# Shaping an antibody interface against a bacterial DUF433 protein

## The starting complex

The starting design is an antibody Fv whose VH and VL domains rest mainly against loops of a bacterial DUF433 domain-containing protein. All structures and binding effects described here are computed, and none has been measured. Residues are numbered sequentially along each chain.

Target: MDHSTSKELMRRITHSPGKMAGRPTIRGLRFPVADVLELLASGMSTEHILIQHPLLEREDITAALFYAALVMKGKDY

Starting design: VH: EVQLQESGPGLVKPGGSLSLSCAASGFTLSEFLNSWVRQTPERGLEWVAYIKDGEAIEYAPSTVKGRFTVSRDNAKNTLYLQMNSLTSEDTAVYYCAALSLTKPLGFLYWGQGTLVTVSS VL: DIQMTQSPASLSASVGDRVTITCRASENVNYFLAWYQQKPGKSPKLLVYNADDLLEGVPSRFSGSGSGTDFSLTISSLQPEDFATYYCQHLFSSPFTFGSGTKLEIK

Backbone model:
Amino acid sequence: MDHSTSKELMRRITHSPGKMAGRPTIRGLRFPVADVLELLASGMSTEHILIQHPLLEREDITAALFYAALVMKGKDY
Amino acid sequence: EVQLQESGPGLVKPGGSLSLSCAASGFTLSEFLNSWVRQTPERGLEWVAYIKDGEAIEYAPSTVKGRFTVSRDNAKNTLYLQMNSLTSEDTAVYYCAALSLTKPLGFLYWGQGTLVTVSS
Amino acid sequence: DIQMTQSPASLSASVGDRVTITCRASENVNYFLAWYQQKPGKSPKLLVYNADDLLEGVPSRFSGSGSGTDFSLTISSLQPEDFATYYCQHLFSSPFTFGSGTKLEIK
């Protein structure tokens, strides 16, 4: 993934002190990154997620995945 | 300065068709999720359909699926609802509304509403 | 579809009273809940979003609370202009269903 593209995607991941207990969320919404990942894990396609959750944008789903990958890399190393 | 304005009221016989329009000024429709919401005293507010720029179009309850079509003309900044095979249960006040996908997360802008009457 | 159950359906109260209106979702909607006020002959007006965030310009006597399935709107000291119908709506998933409304009338 292009470095400038990954920077743009990561701007979609927010941390709100107090409200979501600092858990990563999508674009300042109270939509946790973990909930996006659970939608994907339930077997929903990106297209179905976007239809079912109109508040999400396609890039939010990509950002959630990329964020999770970054976190897992840091934890492994 | 921000305004949504629906087309004027309509009277149509059962089985007929009607097209509603909703013109926006003071903001750009394509930056919002746009929706049609209808209201009757018996059923209250009912979300009908939405269109979101770029990807998703959804038609809400099964009672309108296949009969209603939402569309948007970005150059005219205007939302449309094509309604076909109308029945008396479609009689309602129809609102167009715009939802911010950021903050505030709610239907912030509403038109004045237009009455659609389906009657013999 | 997620059903929104509002209660009470109607409520009589006096100016200065504190009132609370409730809204229950049939499934978890997280914090994605809005409250609207509608006066006769007018379109709905957004008051609260994200369950507890007050829209700029809405009087501070209005407050929302709750998460998940149980939500409430409280008006701490009713004013004459607050007599209206109030609706909740979830914004979690399609379709974005509304509650049936609570009509707040002057006693």
């Amino acid at each position: 993934m292009d470095h400038s593209t990954s920077k743009e995607l990561m701007r979609r991941i927010t941390h709100s002190p107090g409200k979501m207990a600092g858990r990563p969320t999508i674009r300042g919404l109270r939509f946790p990154v973990a909930d996006v990942l659970e939608l994907l894990a339930s077997g929903m396609s990106t297209e179905h997620i976007l239809i079912q959750h109109p508040l999400l944008e396609r890039e939010d789903i990509t950002a959630a995945l990329f964020y999770a990958a970054l976190v897992m890399k840091g934890k492994d190393y | 300065e921000v305004q949504l304005q629906e087309s004027g009221p309509g009277l149509v016989k059962p089985g007929g068709s009607l097209s509603l329009s909703c013109a926006a000024s003071g903001f750009t429709l394509s930056e919002f999720l746009n929706s049609w919401v209808r209201q009757t005293p018996e059923r209250g507010l009912e979300w009908v359909a939405y269109i979101k720029d770029g990807e998703a179009i959804e038609y809400a309850p099964s009672t309108v699926k296949g009969r209603f079509t939402v569309s948007r003309d970005n150059a005219k900044n205007t939302l449309y609802l094509q309604m076909n095979s109308l029945t008396s249960e479609d009689t309602a006040v129809y609102y167009c509304a715009a939802l911010s996908l950021t903050k505030p997360l709610g239907f912030l802008y509403w038109g004045q509403g237009t009455l659609v009457t389906v009657s013999s | 579809d997620i059903q929104m159950t509002q209660s009470p359906a109607s409520l009589s109260a006096s100016v200065g009273d504190r009132v609370t209106i409730t809204c229950r979702a049939s499934e978890n909607v997280n914090y994605f809940l809005a409250w609207y006020q509608q006066k006769p002959g007018k379109s709905p007006k957004l008051l609260v979003y994200n369950a507890d965030d007050l829209l700029e310009g809405v009087p501070s006597r209005f407050s929302g609370s709750g998460s998940g399935t149980d939500f409430s709107l409280t008006i701490s000291s009713l004013q004459p202009e607050d007599f209206a119908t109030y609706y909740c709506q979830h914004l979690f998933s399609s379709p974005f269903t509304f509650g049936s409304g609570t009509k707040l009338e002057i006693k």

VL CDR-L1 and CDR-L2 gather around target Arg30, reaching Met20 and the helical Asp35 nearby. VH CDR-H2 and VL CDR-L3 meet the target stretch from Ile51 to Leu56, where Pro54 lies against VH Leu33, VH Tyr50 and VL Phe96. VH CDR-H3 contacts target Leu29 and Leu55.

Each round is compared with the parent sequence, the best design so far, and its edits are kept only if they improve on it.

## Around target Pro54 and Leu55

Round 1 combines VL Phe32Asn and VL Phe96Trp. Phe32 lies against target Arg30, Phe31 and Leu55, and Phe96 against Pro54. The pair is predicted to be beneficial and enters the parent sequence. Asn32 only grazes the target, whereas Trp96 spans Pro54 and Leu55. The larger ring may take over some of the nonpolar surface that Phe32 leaves, although neither edit is tested alone.

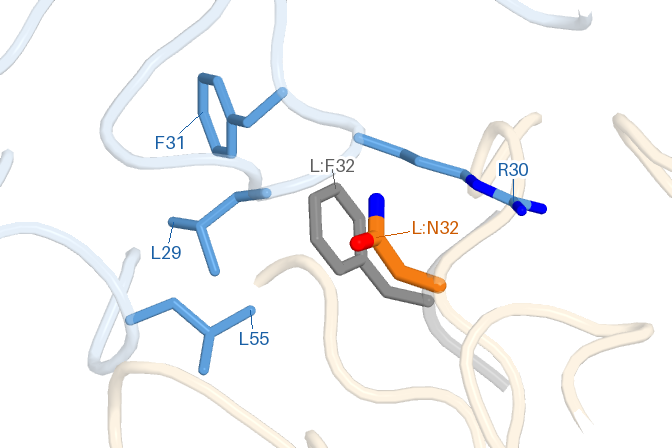
VL Phe32Asn near target Arg30, Phe31 and Leu55, with the old side chain in gray, the new one in orange and target residues in blue. Each close-up shows one of several predicted models, with close polar atoms joined by dashes; the text follows the consensus of the predictions, so the two can differ.

Round 2 introduces VH Lys52Arg and VL Leu91Trp. Lys52 hydrogen-bonds to the backbone of target Pro54 and Leu56, while Leu91 just reaches Leu55. The result is predicted to be strongly deleterious, and no reliable complex emerges. Both replacements are bulkier and might crowd this loop, but there are no contacts to confirm it.

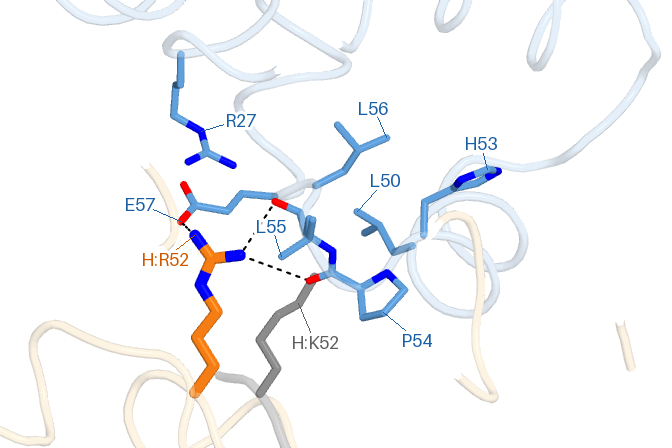
VH Lys52Arg beside target Pro54, Leu55 and Leu56.

VH Tyr50Lys and VL Asp53Val follow in round 3. Tyr50 covers target Pro54 and bonds to the Ile51 backbone, and Asp53 forms a salt bridge with target Arg30. These edits are predicted to be severely damaging, leaving the binding mode unresolved. Losing the ring, the acid or both could be responsible.

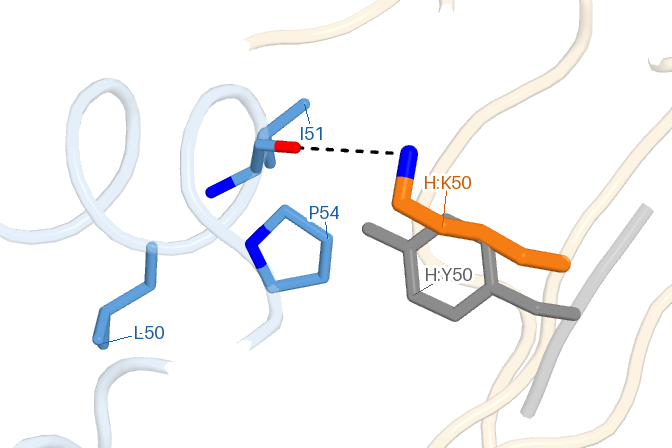
VH Tyr50Lys near target Leu50, Ile51 and Pro54.

## The target Arg30 loop and its neighbours

Round 4 pairs VH Leu99Trp, at a site brushing target Leu55, with VL Asn50His, at one that lies against target Arg30 and bonds to it through the binder backbone. The combination is predicted to be deleterious. Trp99 settles onto Leu55 and His50 keeps the Arg30 contacts, but VH Leu101 loses its bond to target Arg27, and VH Pro104 replaces Leu105 against target Leu29. A shift in CDR-H3 may outweigh the added packing.

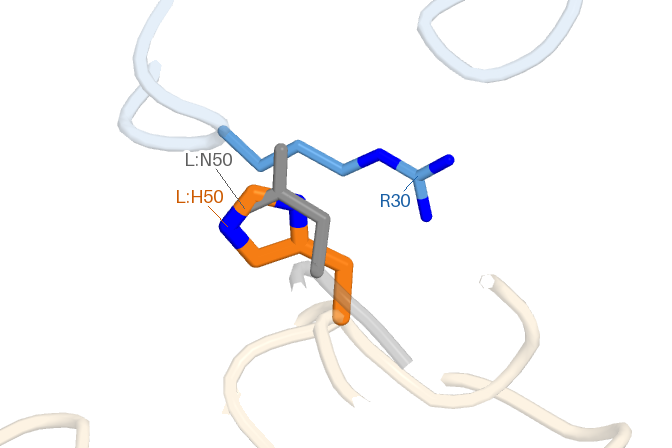
VL Asn50His beside target Arg30.

In round 5, VL Asn50Arg alters the same neighbour of target Arg30, and VL Leu91His the residue skimming target Leu55. Together they are predicted to be highly damaging, with no dependable pose. Repulsion between the arginines is plausible, as is a poor fit of polar histidine beside leucine.

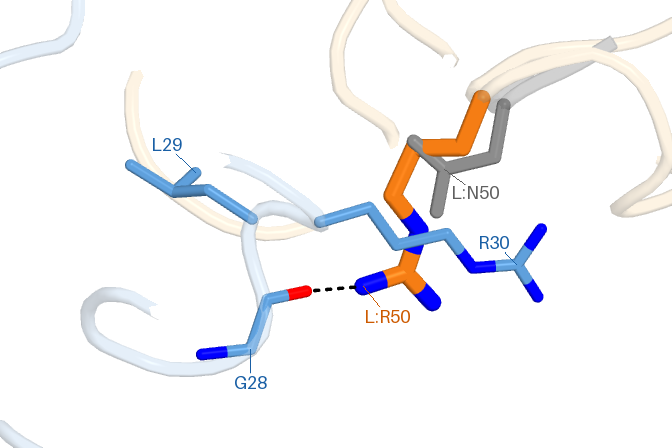
VL Asn50Arg near target Gly28, Leu29 and Arg30.

Round 6 makes VH Leu101Thr and VL Tyr31Glu. Leu101 contacts target Leu55 and bonds through its backbone to Arg27; Tyr31 rests on target Met20 and Arg30. This change is predicted to be advantageous, and both edits are carried forward. Thr101 makes only marginal contact, but Glu31 preserves the packing and adds a salt bridge to Arg30. VL Asn30 and Asn32 gain bonds to the Arg30 backbone, while VL Asn50 loses its bond and VL Asp52 its salt bridge to that residue. A better-placed negative charge is a likely contributor, though Thr101 may also help.

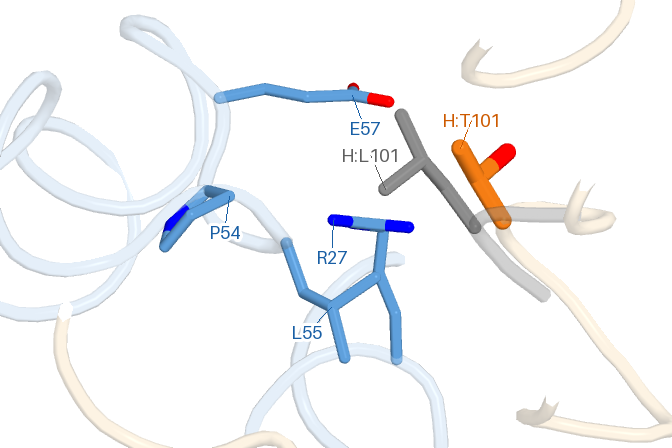
VH Leu101Thr near target Arg27, Leu55 and Glu57.

Round 7 tests VH Tyr50Ser and VL Asn30Gln, replacing the ring over target Pro54 and an amide that touches target Met20 and bonds to the Arg30 backbone. The effect is predicted to be deleterious. Ser50 has no lasting target contact, and Gln30 exchanges the old interactions for a hydrogen bond to target Asp35. That bond and a new salt bridge from VH Glu55 to target Arg58 apparently do not offset the losses.

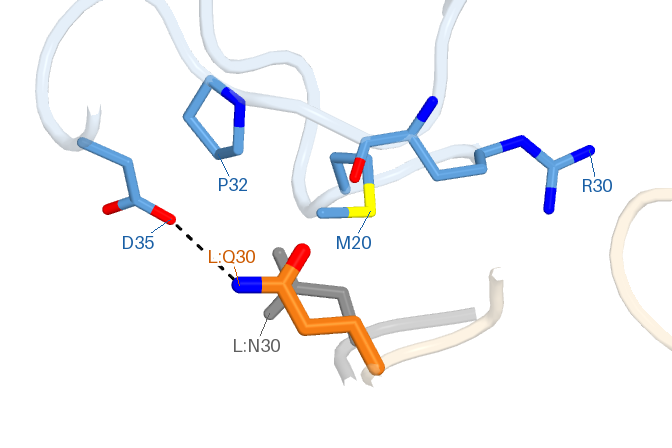
VL Asn30Gln among target Met20, Arg30, Pro32 and Asp35.

Round 8 brings VH Ser100Asp, at a position with no persistent contact, and VL Asp53Ser, at a salt-bridge partner of target Arg30. The pair is predicted to be neutral, so the parent sequence stands. Neither new residue engages the target. The Asp53 bridge seems dispensable here, perhaps because VL Glu31 already pairs with Arg30.

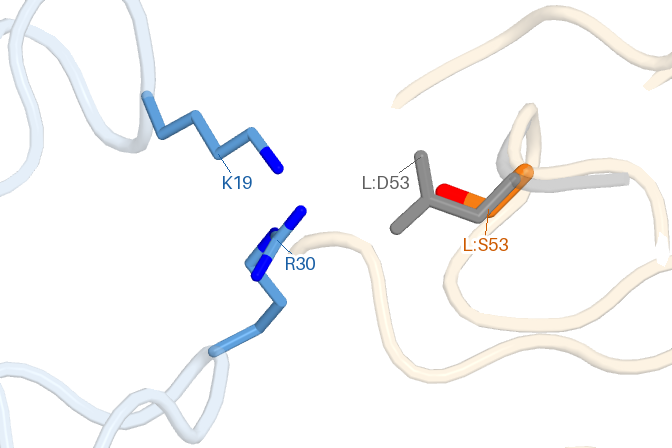
VL Asp53Ser near target Lys19 and Arg30.

VL Asn32Gly and VL Asn50Leu make up round 9. Asn32 bonds to the backbone of target Arg30, and Asn50 lies against the same residue. Replacing both is predicted to be very damaging, and the binder cannot be placed with confidence. Neither replacement offers a side-chain hydrogen bond, which may leave this polar site poorly matched.

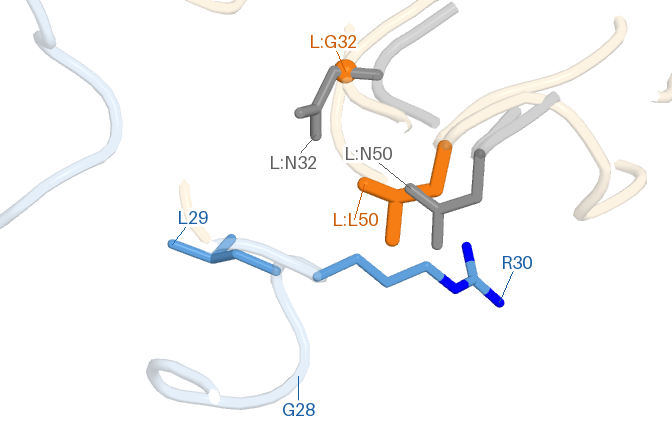
VL Asn32Gly and Asn50Leu near target Gly28, Leu29 and Arg30.

## CDR-L3, CDR-L1 and adjoining contacts

Round 10 introduces VL Ser93Tyr and VL Ser94Asn. Ser93 lightly touches target Gln52 and His53; Ser94 contacts Gln52 and Pro54 and shares a backbone-to-backbone hydrogen bond with Gln52. The edits are predicted to be tolerated, without improvement. Tyr93 stays peripheral, while Asn94 retains the old contacts and adds a bond to the target Ile51 backbone. An exposed hydrogen bond may gain little over one made to water.

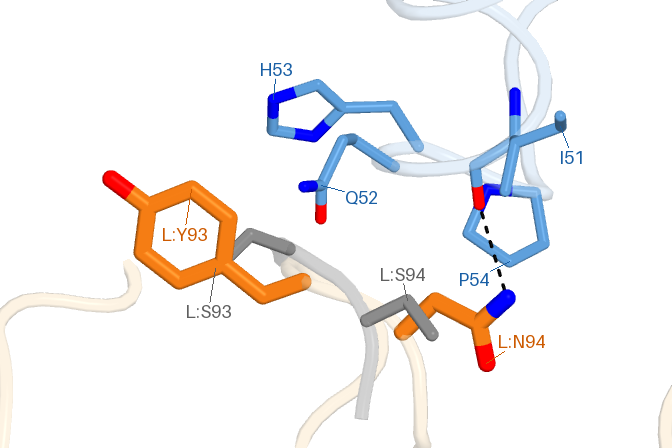
VL Ser93Tyr and Ser94Asn along target Ile51, Gln52, His53 and Pro54.

Round 11 combines VH Tyr50Phe, at the ring against target Pro54, with VL Asn32Trp, at the amide bonded to the target Arg30 backbone. The outcome is predicted to be strongly deleterious, and no credible pose is found. Position 32 held phenylalanine at the start, but tryptophan may be too large alongside VL Trp96. Loss of the tyrosine hydroxyl could also matter.

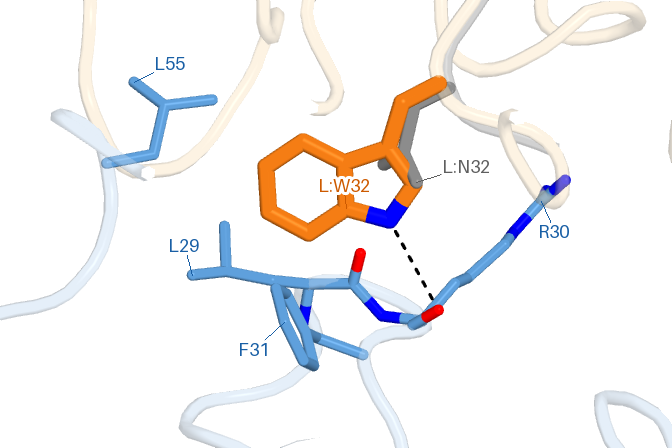
VL Asn32Trp near target Leu29, Arg30, Phe31 and Leu55.

In round 12, VL Asn30Tyr replaces the residue touching target Met20 and the Arg30 backbone, and VL Ser94Val the one against target Gln52 and Pro54. The pair is predicted to be highly beneficial and joins the parent sequence. Tyr30 extends across target Met20, Pro32 and Asp35 and hydrogen-bonds to Asp35. Val94 keeps the serine's contacts with a more hydrophobic side chain. VH Tyr59 also reaches target Ile51, while VL Asp53 loses its salt bridge. Tyrosine appears to suit a nonpolar patch bordered by an acid, although valine may share the credit.

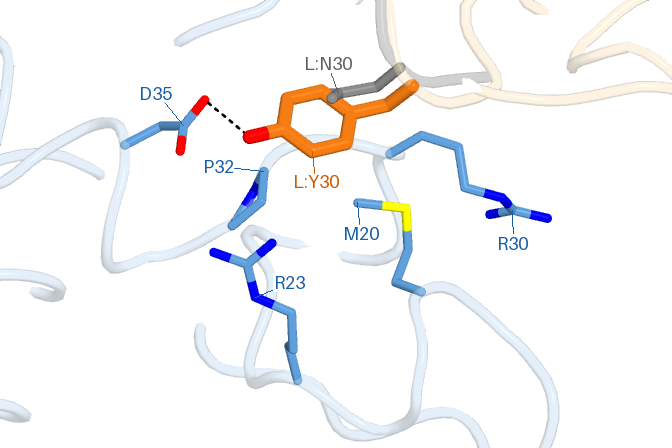
VL Asn30Tyr among target Met20, Arg30, Pro32 and Asp35.

## The rim and its inner neighbours

Round 13 makes VH Gly54Glu and VH Thr102Arg, neither at a site of sustained target contact. They are predicted to be neutral. The new charges find no partners, and VH Glu58 replaces Ile57 and Tyr59 against target Ile51. Both edited side chains probably remain in solvent.

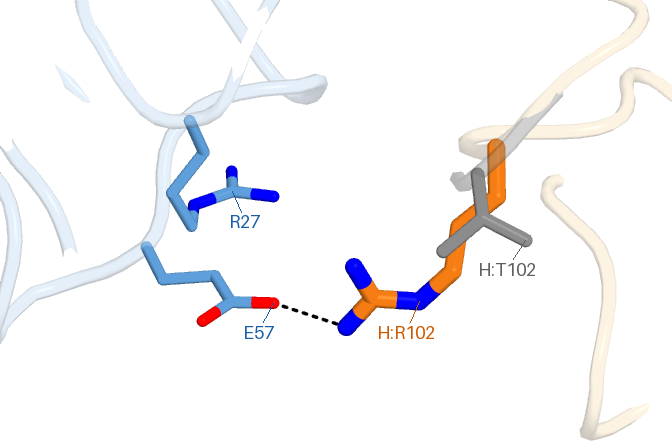
VH Thr102Arg near target Arg27 and Glu57.

Round 14 removes negative charges through VH Glu58Ser and VL Asp53Ser. Glu58 has no stable contact in the parent sequence, and Asp53 now only brushes target Arg30. The change is predicted to be tolerated but brings no gain. Ser58 grazes target Ile51 and Ser53 is disengaged, suggesting that neither acid is essential.

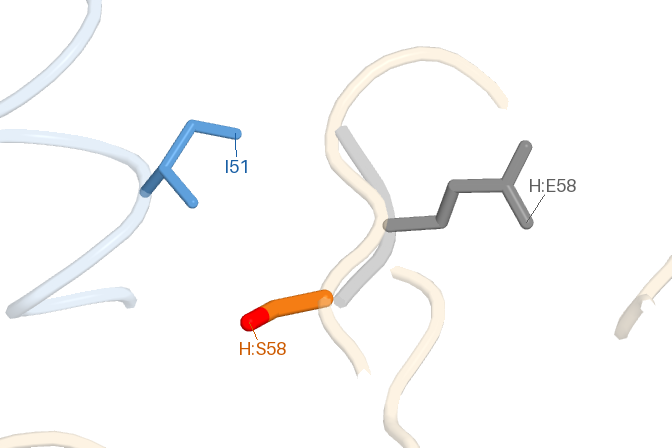
VH Glu58Ser near target Ile51, with the old binder superimposed on the new pose.

Round 15 pairs VH Leu33Ala with VL Leu91Phe. Leu33 lies against target Pro54, and Leu91 is at the edge of Leu55. This combination is predicted to be damaging. Phe91 contacts Leu55 more fully, but Ala33 falls short of Pro54, VH Leu105 leaves Leu55, and VH Lys103 approaches the like-charged target Arg30. Lost packing and repulsion may both contribute.

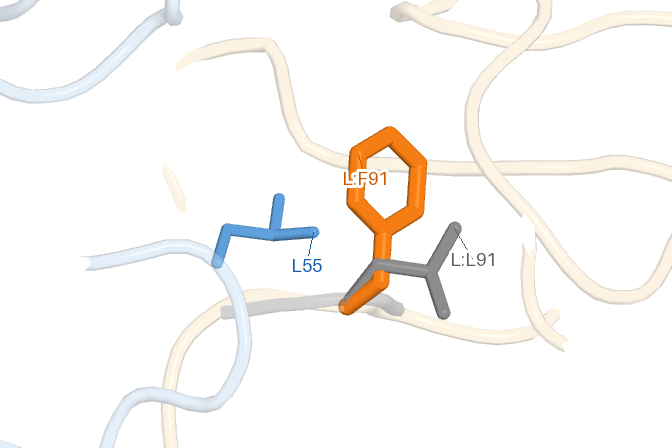
VL Leu91Phe beside target Leu55.

VL Tyr30Ile and VL Phe92Glu come in round 16. Tyr30 spans target Met20, Pro32 and Asp35, and Phe92 rests on target Phe31 and His53. The substitutions are predicted to be severely deleterious. Ile30 retains only Met20, and Glu92 bonds to His53 through its backbone without the former packing. The loss of aromatic coverage and of the Asp35 hydrogen bond is the likely cause.

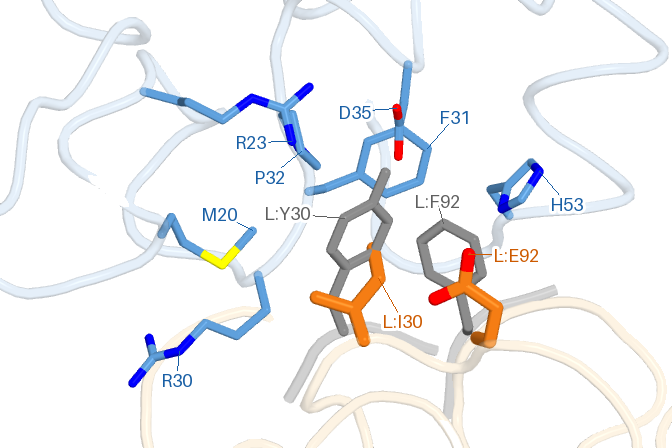
VL Tyr30Ile and Phe92Glu near target Met20, Phe31, Pro32, Asp35 and His53.

Round 17 introduces VH Ser30Arg and VL Val29Ile, both at positions without a lasting hold on the target. The effect is predicted to be neutral, and the edits are not kept. Neither new side chain engages the target, which presumably explains the indifference.

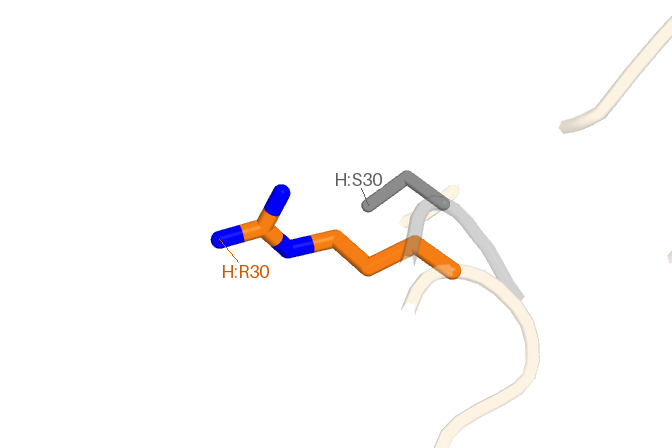
VH Ser30Arg, with no target residue close enough to be shown.

## What the target asks of a binder

The best design is that of round 12, carrying VH Leu101Thr and VL Asn30Tyr, Tyr31Glu, Phe32Asn, Ser94Val and Phe96Trp. Its interface is modelled with confidence, and it is predicted to bind far better than the starting design.

Final design: VH: EVQLQESGPGLVKPGGSLSLSCAASGFTLSEFLNSWVRQTPERGLEWVAYIKDGEAIEYAPSTVKGRFTVSRDNAKNTLYLQMNSLTSEDTAVYYCAALSTTKPLGFLYWGQGTLVTVSS VL: DIQMTQSPASLSASVGDRVTITCRASENVYENLAWYQQKPGKSPKLLVYNADDLLEGVPSRFSGSGSGTDFSLTISSLQPEDFATYYCQHLFSVPWTFGSGTKLEIK

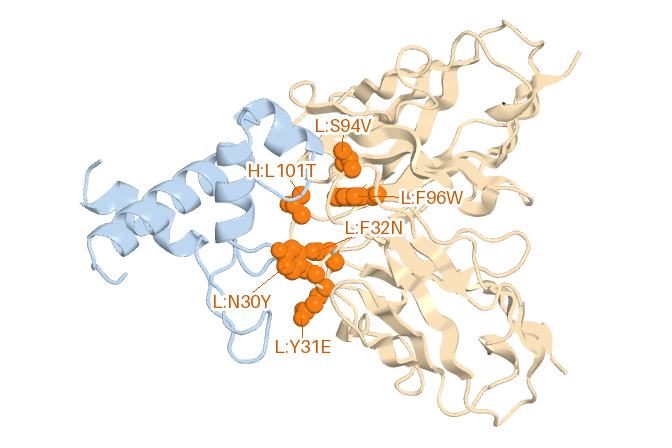
The whole final complex, with the target in pale blue, the binder in pale orange and side chains that differ from the start as orange spheres.

Because edits come in pairs, preferences at single positions remain inferences. The predictions favor hydrophobic cover over target Pro54 and Leu55, supplied by VH Leu33, Tyr50 and Leu105 and by VL Val94 and Trp96. VH Tyr50, VH Lys52 and the main chain of VL Val94 secure this stretch through hydrogen bonds to the target backbone.

Around target Arg30, they favor an acid at VL 31 and small amides at VL 32 and 50. The flanking surfaces suit aromatic rings: VL Tyr30 over target Met20 and Pro32, bonded to Asp35, and VL Phe92 against target Phe31 and His53.

The predictions argue against stripping those rings, shrinking the side chains around target Pro54, enlarging VL Leu91 or bringing positive charge close to target Arg30. Charges added at the rim without a partner offer no predicted gain.